# Substitutions in a minibinder against a Pseudoalteromonas redoxin domain protein

A tryptophan in a loop of the target, a redoxin domain protein from Pseudoalteromonas, is the landmark of this site. Nearby are a histidine, a largely hydrophobic N-terminal helix and a polar stretch rich in glutamate and serine. The binder is a helical minibinder of 75 residues. All structures and effects on binding reported here come from computation, not experiment.

Target sequence: MKTVLTIYLIAFLMGCSSTGNGNQPVKEKYQTYISAGQNFPIEKLIDINGSEIHLNKINKKKLVLLFATWCHDSQRTIKDILASDLVKDHNLIIIGIGREESNESLAKFKNEYQVSFPLISDPNKDIYKQFANIGVPRLLLLDENNKLVKALIGEDQRTIDRIIW

Starting binder sequence: NMSPEEKKFSEAFEKLKKIMTMESSEKRAEKLEELLEELKQFKNKPKLIEKMAEKYLKDYPGLFKHMLSLIEAVQ

Here is the predicted structure of the unmutated complex.
Amino acid sequence: MKTVLTIYLIAFLMGCSSTGNGNQPVKEKYQTYISAGQNFPIEKLIDINGSEIHLNKINKKKLVLLFATWCHDSQRTIKDILASDLVKDHNLIIIGIGREESNESLAKFKNEYQVSFPLISDPNKDIYKQFANIGVPRLLLLDENNKLVKALIGEDQRTIDRIIW
Amino acid sequence: NMSPEEKKFSEAFEKLKKIMTMESSEKRAEKLEELLEELKQFKNKPKLIEKMAEKYLKDYPGLFKHMLSLIEAVQ
Repeated sequence: MKTVLTIYLIAFLMGCSSTGNGNQPVKEKYQTYISAGQNFPIEKLIDINGSEIHLNKINKKKLVLLFATWCHDSQRTIKDILASDLVKDHNLIIIGIGREESNESLAKFKNEYQVSFPLISDPNKDIYKQFANIGVPRLLLLDENNKLVKALIGEDQRTIDRIIW
Repeated sequence: NMSPEEKKFSEAFEKLKKIMTMESSEKRAEKLEELLEELKQFKNKPKLIEKMAEKYLKDYPGLFKHMLSLIEAVQ
């Protein structure tokens, strides 16, 4: 039992998941609840500064990042995005949604990592759970009409190379 | 003015914070296994958890909830 439990926790930690509390089924570890071609269901977001983001009024591509500040894979992916041409793309809006993060924890992270794009608090996973069961970071690539082009799980260093519409 | 139990919780929390930021997944797993043994002492301690939530939930809500999940899961 202890060895089996440890293996489950190690598998969760590789994806930087918040544990689902114990009975994680190994064969269905990561699920994504939105498919290519589907509409992104959220029209408006409010960032940690209280600024509104009206996705339904922005005619640009979107990168929606679901992440956790404490997770190495999330931190790596954000650093890679910040060092990339993605942050220079005038036809792209990047948004970070902090799974189980507060405005305060996200503000500290934004300052520490010099994040140039908006961050949104998702303290109860009300946003995250619409798209995924476990694992961060998750990347949702939307076209200009807010339809999903591709969903990525940020599991390794090559994630940045897959952020292509 | 922290009790010895609160100090041990805080030390374990700092270890978890460091472990989760390690680049190597194999090293993270190794260190986490060591930490899980330490977490057994916090099982079934609701007053301790309530007190530590006052300290950690504001600034580290995701990581604190993660530690609680680990405490609940450990044998």

In the starting model, binder Met20, Leu63 and His66 surround target Trp70. Backbone hydrogen bonds join binder Met20 to target His72 and binder Gly62 to target Glu100. Each design alters the current lead, initially this starting binder, and is compared with it. All substitutions are in the binder.

## 1. Lys58→Glu

The prediction for Lys58→Glu is affinity-reducing. In the lead, this helix 3 lysine lies against target Glu104 and makes a backbone hydrogen bond to target Ser102. The variant cannot be placed reliably on the target, possibly because it brings a negative charge next to Glu104. Lys58 stays.

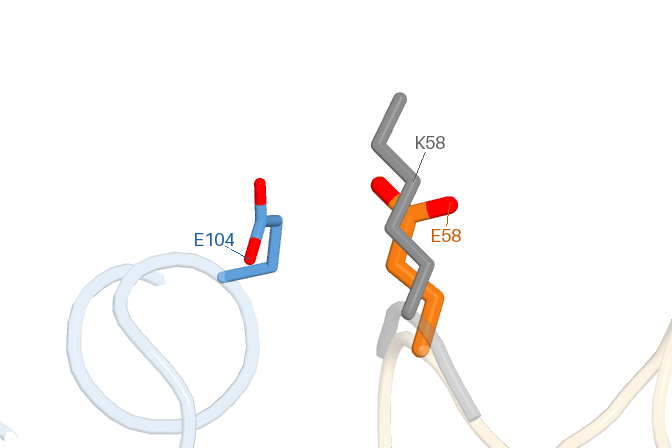
Lys58→Glu beside target Glu104, with the old side chain in gray, the new one in orange and target residues in blue. Each close-up shows one of several predicted models, with close polar atoms joined by dashes; only those that persist from model to model count as bonds in the text.

## 2. His66→Phe

Predicted affinity for the His66→Phe variant rises sharply. The histidine in helix 4 rests against target Trp70; phenylalanine keeps that contact and adds target Met14. A nonpolar ring of similar size probably suits the space between these hydrophobic side chains better than a polar imidazole does. This design becomes the current lead.

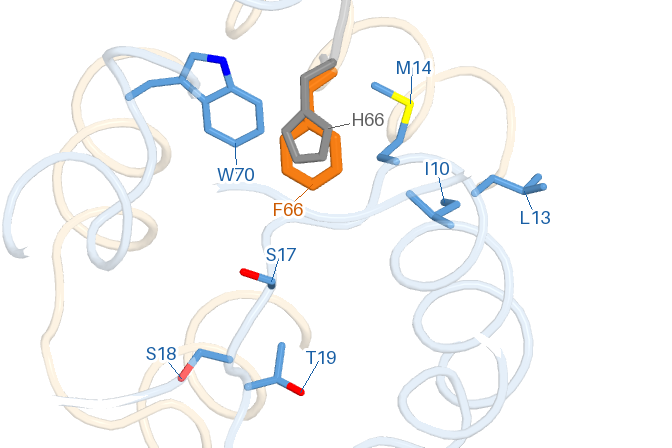
His66→Phe among target Ile10, Leu13, Met14 and Trp70.

## 3. Met22→Ser + Arg28→His + Phe66→Leu

Against the current lead, Met22→Ser + Arg28→His + Phe66→Leu is predicted to bind far less well. Loop position 22 only grazes target His72 with either side chain. In helix 2, His28 gives up the arginine's marginal contacts with target Ser17, Ser18 and His72. Leu66 still reaches target Met14 and Trp70. Losing the aromatic face may matter, but the three effects cannot be separated, and none of the substitutions is kept.

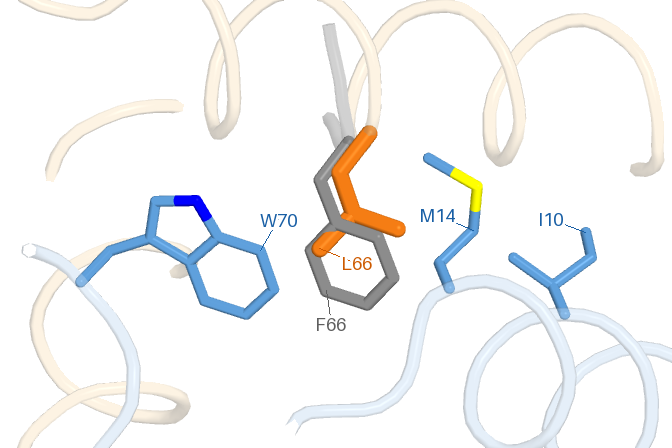
Phe66→Leu with target Ile10, Met14 and Trp70.

## 4. Glu26→Phe + Leu32→Trp + Leu70→Phe

Modelled binding under Glu26→Phe + Leu32→Trp + Leu70→Phe is severely impaired. In the lead, Glu26 and Leu32 of helix 2 have no consistent target partner, while binder Leu70 in helix 4 meets target Ile10. The variant has no dependable binding geometry. The added aromatic bulk may disturb the helical bundle or its fit to the target, and the lead is unchanged.

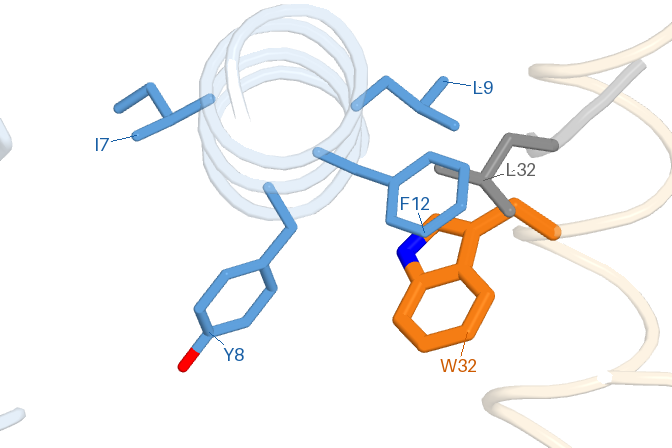
Leu32→Trp near target Ile7, Tyr8, Leu9 and Phe12.

## 5. Glu50→Lys

Variant Glu50→Lys is predicted to be affinity-preserving. Neither side chain at this helix 3 position makes lasting contact with the target, which probably explains why a charge reversal matters so little. The lead keeps Glu50.

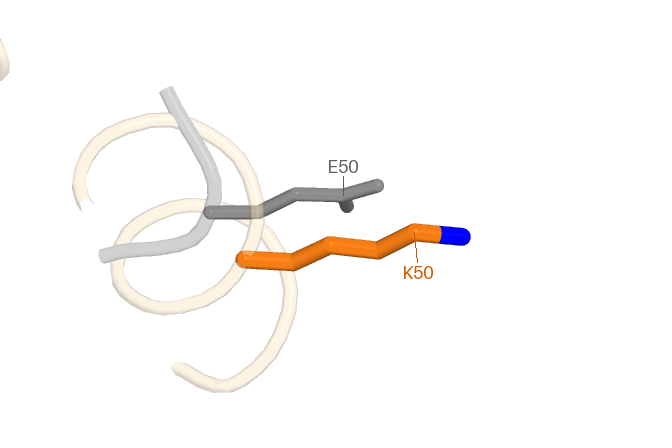
Glu50→Lys, with no target residue close enough to be drawn.

## 6. Leu63→Met

For Leu63→Met, the computed effect is affinity-reducing. Both side chains sit against target Trp70 from helix 4, so the contacts do not explain the loss. The more flexible methionine may support the indole less firmly. Leu63 is retained.

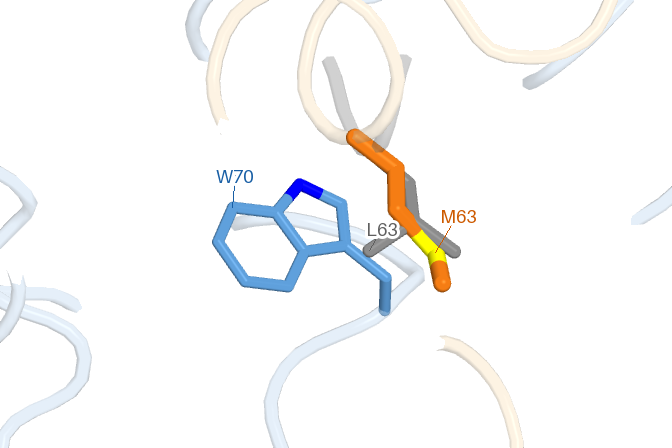
Leu63→Met against target Trp70.

## 7. Thr21→Ser

With Thr21→Ser, predicted affinity goes up. The helix 1 threonine only brushes target Trp70, His72 and Gln75, whereas serine forms a hydrogen bond to Gln75. Removing the methyl group plausibly frees the hydroxyl to turn toward the glutamine amide. Ser21 is carried forward in the new lead.

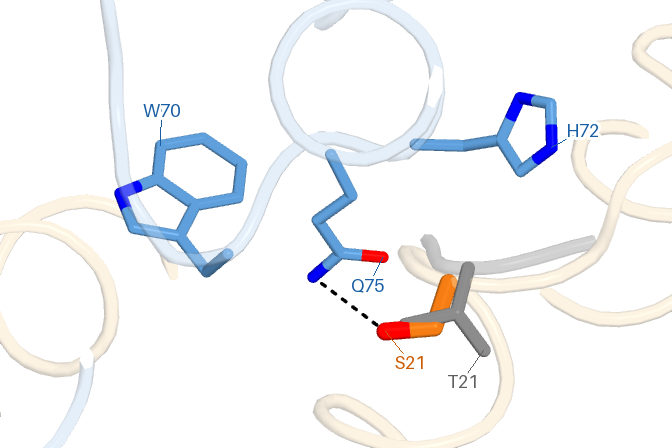
Thr21→Ser near target Trp70, His72 and Gln75.

## 8. Met20→Thr + Arg28→His + Phe66→Gln

Met20→Thr + Arg28→His + Phe66→Gln falls far below the current lead in predicted binding. Thr20 in helix 1 keeps the contact with target Trp70 and the backbone bond to His72, and adds a hydrogen bond to the Trp70 backbone, but loses target Cys16. His28 lacks the arginine's hydrogen bond to target Ser17. Gln66 retains Trp70 but loses target Ile10 and Met14.

The binder shifts, bringing its Pro61 against target Ser105 and breaking the bond from its Ser21 to target Gln75. Reduced hydrophobic packing is a likely contributor, although no substitution is isolated. The design is set aside.

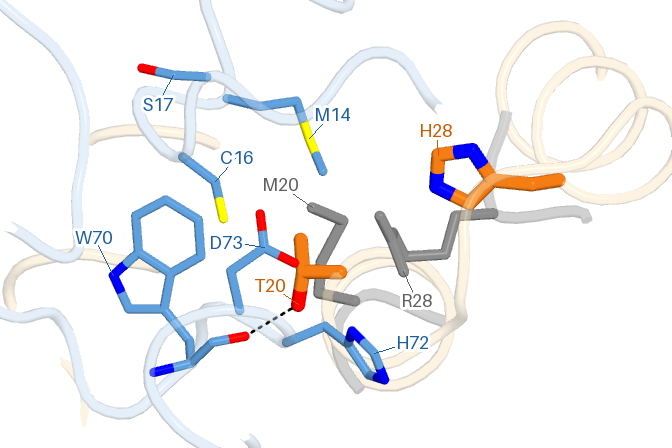
Met20→Thr + Arg28→His near target Cys16, Ser17, Trp70 and His72.

## 9. Gly62→Ile + Lys65→Arg + Ala73→Gln

Under Gly62→Ile + Lys65→Arg + Ala73→Gln, expected binding is greatly weakened. All three positions lie in helix 4. In the lead, Gly62 bonds backbone to backbone with target Glu100, Lys65 is at the fringe of target Glu100 and Pro123, and Ala73 skims target Thr6 and Ile10. No reliable complex emerges for the variant. A branched side chain could obstruct the close backbone approach at position 62, though the other substitutions may contribute. The lead stands.

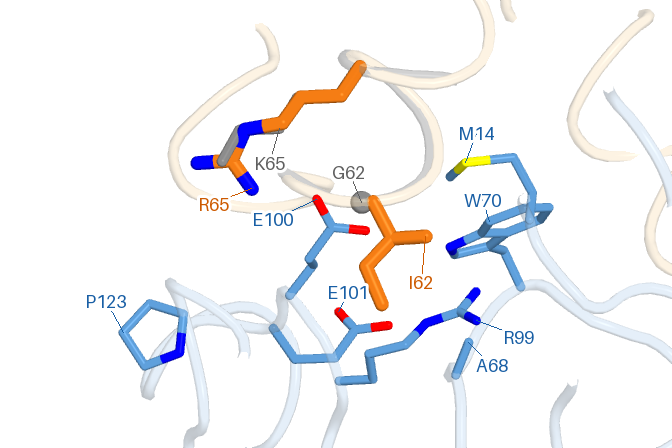
Gly62→Ile + Lys65→Arg, laid onto the lead's pose, near target Trp70, Glu100, Glu101 and Pro123.

## 10. Glu23→Gly

The Glu23→Gly variant is classed as affinity-preserving in the models. The loop glutamate lies against target His72 and hydrogen-bonds to target Gln157; glycine keeps only a faint contact with His72. The lost interactions appear to add little, perhaps because water competes for such polar groups. Glu23 remains in the lead.

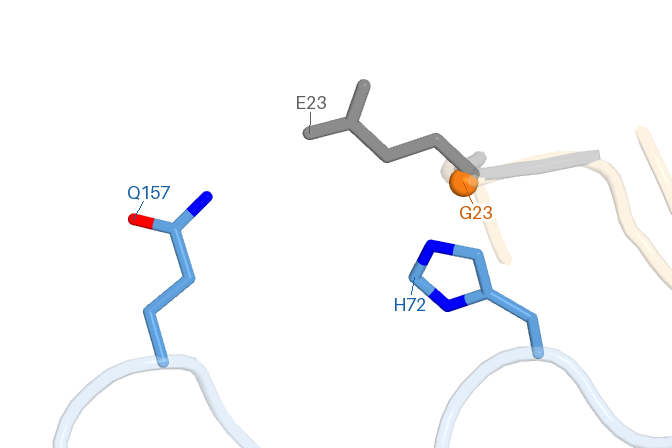
Glu23→Gly with target His72 and Gln157.

## 11. Arg28→Lys + Leu63→Glu + Ala73→Leu

Arg28→Lys + Leu63→Glu + Ala73→Leu is predicted to be strongly affinity-reducing. The replaced residues supply a hydrogen bond to target Ser17, packing against target Trp70 and a glancing contact with target Thr6 and Ile10, respectively. The variant's placement is uncertain. Burying a carboxylate beside the indole would be costly, which makes Glu63 a plausible but unproven cause. Nothing is carried forward.

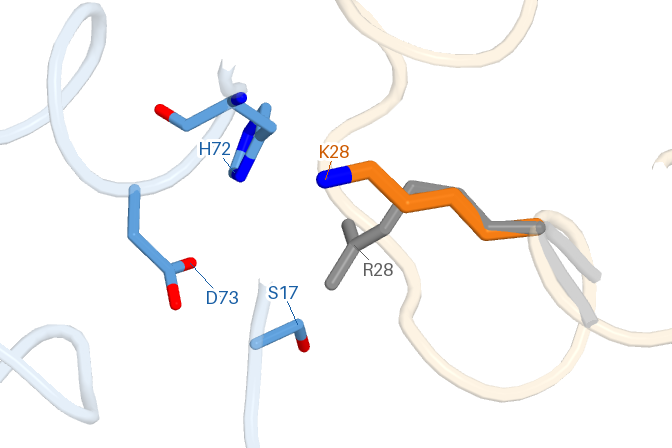
Arg28→Lys, laid onto the lead's pose, near target Ser17, His72 and Asp73.

## 12. Met20→Phe

Predicted affinity for Met20→Phe drops steeply. Phenylalanine keeps the methionine's contacts with target Cys16 and Trp70 and its backbone bond to target His72. The losses occur elsewhere: binder Ser21, Pro61 and Phe66 part from target Gln75, Ser102 and Trp70, respectively. The rigid ring may wedge its neighbors away where methionine can bend to fit. Met20 stays.

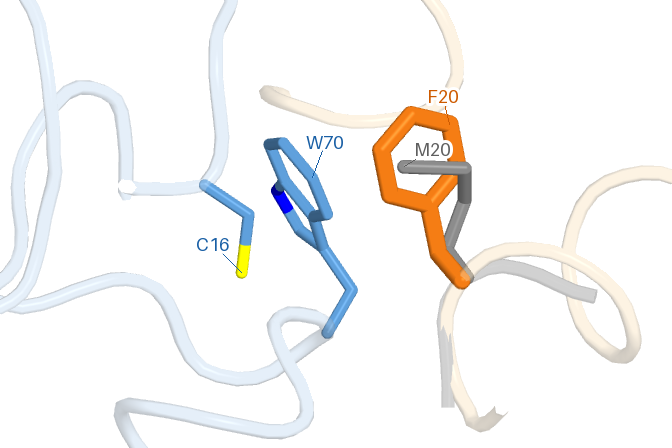
Met20→Phe with target Cys16 and Trp70.

## 13. Phe66→Trp

Relative to the current lead, Phe66→Trp is computed to be much worse. The larger ring still meets target Trp70 but exchanges target Ile10 and Met14 for Phe12. A new salt bridge between binder Asp59 and target Lys108 does not make up the difference. The space seems sized for a single nonpolar ring, and Phe66 is retained.

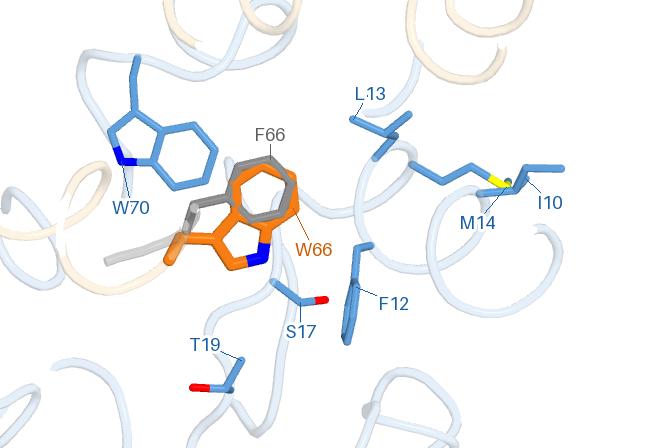
Phe66→Trp among target Ile10, Phe12, Met14 and Trp70.

## 14. Gly62→Asn

With Gly62→Asn, modelled binding to the target is badly impaired. The lead's glycine makes a backbone hydrogen bond with target Glu100, while the variant finds no well-defined position. This single substitution suggests that the two backbones approach too closely to admit a side chain of this size. The lead keeps Gly62.

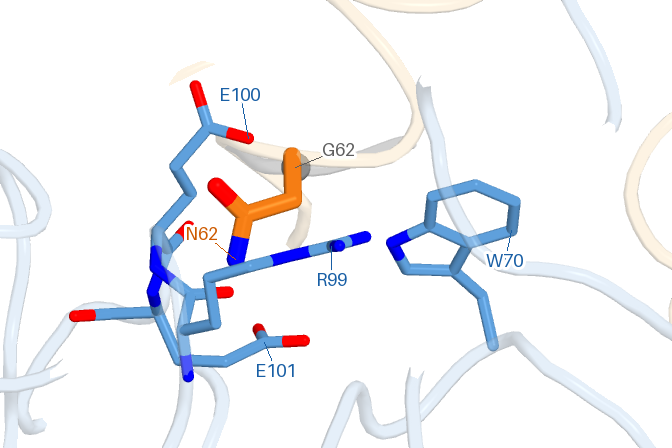
Gly62→Asn, laid onto the lead's pose, near target Trp70, Arg99, Glu100 and Glu101.

## 15. Ser21→Thr + Leu63→Gly + Phe66→Gln

Variant Ser21→Thr + Leu63→Gly + Phe66→Gln is predicted to lower affinity greatly. It replaces the serine bonded to target Gln75 and two hydrophobic residues flanking target Trp70, of which Phe66 also covers target Ile10 and Met14. The resulting complex is too uncertain to interpret. Loss of the nonpolar surface around the indole is a reasonable explanation, but individual effects are unresolved. The lead is unchanged.

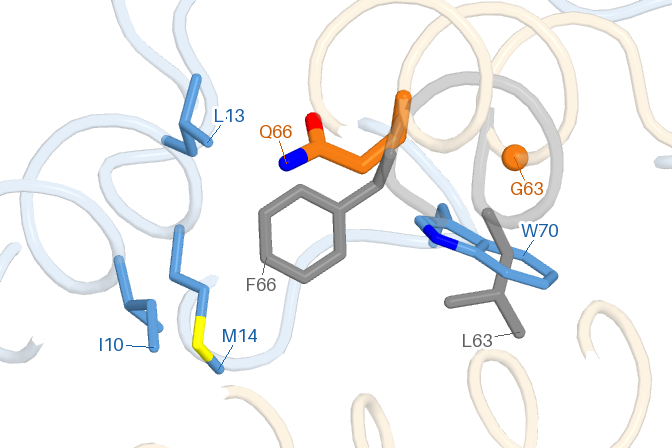
Leu63→Gly + Phe66→Gln near target Ile10, Leu13, Met14 and Trp70.

## 16. Glu23→Gly + Leu36→Lys + Leu63→Phe

The prediction for Glu23→Gly + Leu36→Lys + Leu63→Phe is affinity-enhancing. Gly23 again gives up target Gln157 and most contact with His72. In helix 2, Lys36 loses the leucine's packing on target Ile7 and only grazes Thr3. Phe63 keeps the contact with target Trp70, now ring against ring.

Binder Asp59 takes over from Lys58, lying against target Glu104 and making backbone hydrogen bonds to Ser102 and Ser105, while binder Pro61 leaves Ser102. Since Glu23→Gly alone has little predicted effect, the gain probably involves Lys36, Phe63 or the combination. All three enter the new lead.

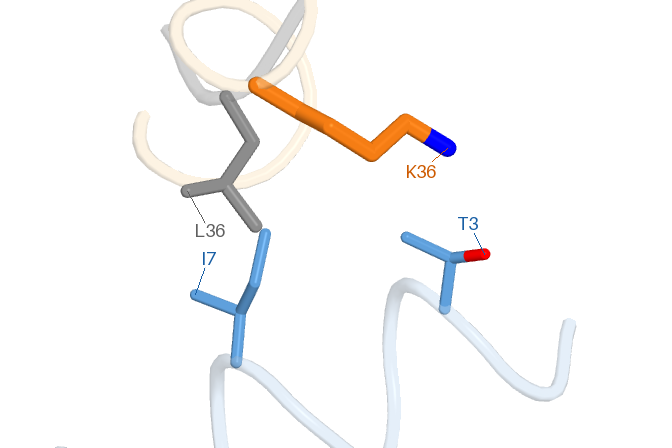
Leu36→Lys near target Thr3 and Ile7.

## 17. Gly62→Met

Computed affinity for the Gly62→Met variant falls sharply. In place of the glycine's backbone pairing with target Glu100, there is no trustworthy bound arrangement. A flexible nonpolar side chain thus fares like the polar asparagine, which points to lack of room as the cause. Gly62 stays.

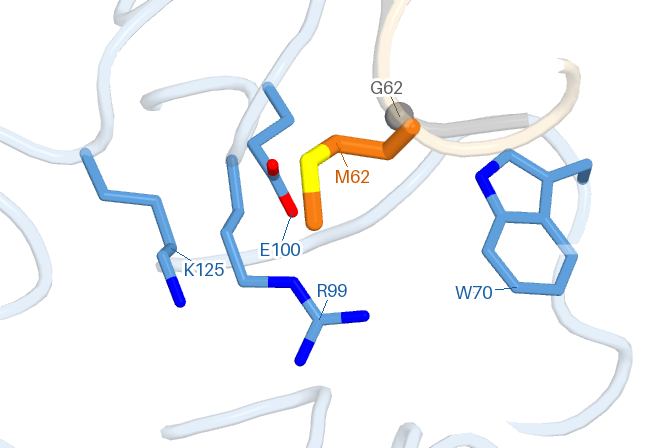
Gly62→Met, laid onto the lead's pose, near target Trp70, Arg99, Glu100 and Lys125.

## 18. Lys58→Arg

Lys58→Arg is about equivalent to the current lead in predicted binding. Position 58 now makes only marginal contact with target Ser102, and arginine does the same. A substitution that conserves charge at the rim probably changes little. Lys58 is kept.

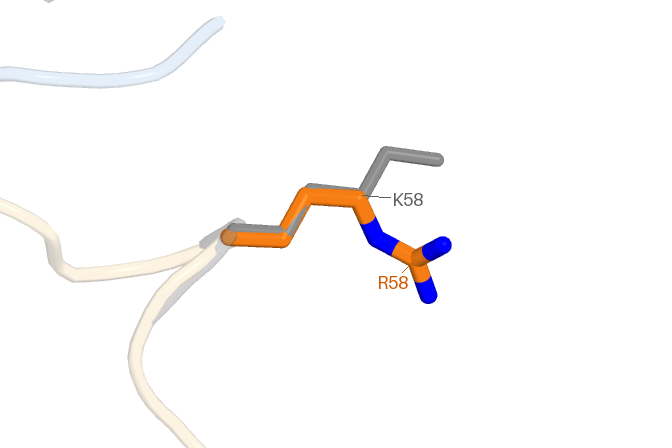
Lys58→Arg, with no target residue close enough to be drawn.

## 19. Glu33→Ala + Asp59→Glu + Ala73→Arg

Expected binding under Glu33→Ala + Asp59→Glu + Ala73→Arg is largely preserved. Ala33 in helix 2 loses target Val4, and Arg73 loses target Ile10. In helix 3, the longer Glu59 keeps the backbone bonds to target Ser102 and Ser105 and the contact with Glu104, while adding packing on Ser105 and a salt bridge to Lys108. The binder shifts, and its Met20 leaves target Cys16. Gains and losses may cancel, and the lead stands.

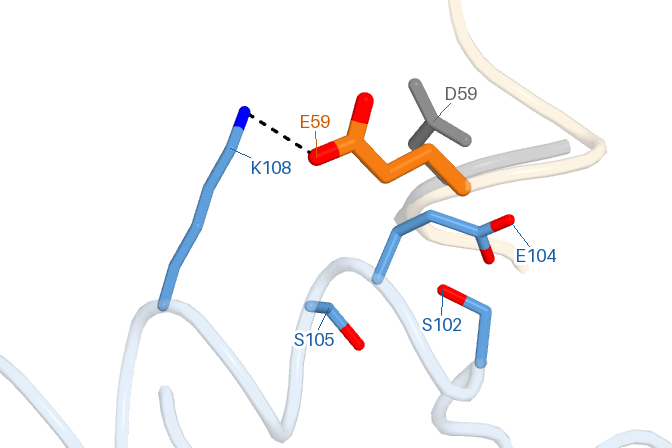
Asp59→Glu among target Ser102, Glu104, Ser105 and Lys108.

## What the predictions favor at this site

The best design overall is design 16, which carries Thr21→Ser + Glu23→Gly + Leu36→Lys + Leu63→Phe + His66→Phe. Its interface is modelled with confidence, and its predicted binding is far better than that of the starting binder.

Final binder sequence: NMSPEEKKFSEAFEKLKKIMSMGSSEKRAEKLEELKEELKQFKNKPKLIEKMAEKYLKDYPGFFKFMLSLIEAVQ

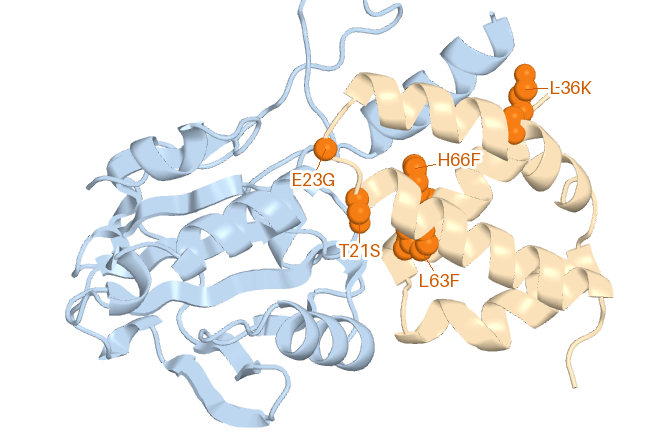
The final complex, with the target in pale blue, the binder in pale orange and side chains that differ from the start as orange spheres.

The predictions favor a closely fitted hydrophobic collar around target Trp70. Binder position 66 does best with phenylalanine, which also reaches target Ala11 and Met14; histidine and tryptophan both fare much worse. Position 20 prefers flexible methionine to phenylalanine. Position 63 suits leucine or phenylalanine, with methionine less favorable than leucine and phenylalanine tested only in combination. Binder Leu70 and Ala73 extend the nonpolar surface along the target's N-terminal helix.

Close hydrogen bonds frame this core. The models favor glycine at binder position 62, pairing with the backbone of target Glu100, and serine at 21, reaching target Gln75 beside the backbone bond from binder Met20 to target His72. Binder Asp59 and Lys65 add polar contacts with target Ser102 and Ser105 and with Glu100, respectively. Positions 23 and 50 tolerate the substitutions tried.

The predictions argue against side chains at binder position 62, larger rings than the space at 20 or 66 allows, and glutamate at 58 when it faces target Glu104. On the weaker evidence of combined substitutions, they also discourage polar or charged replacements in the collar around target Trp70.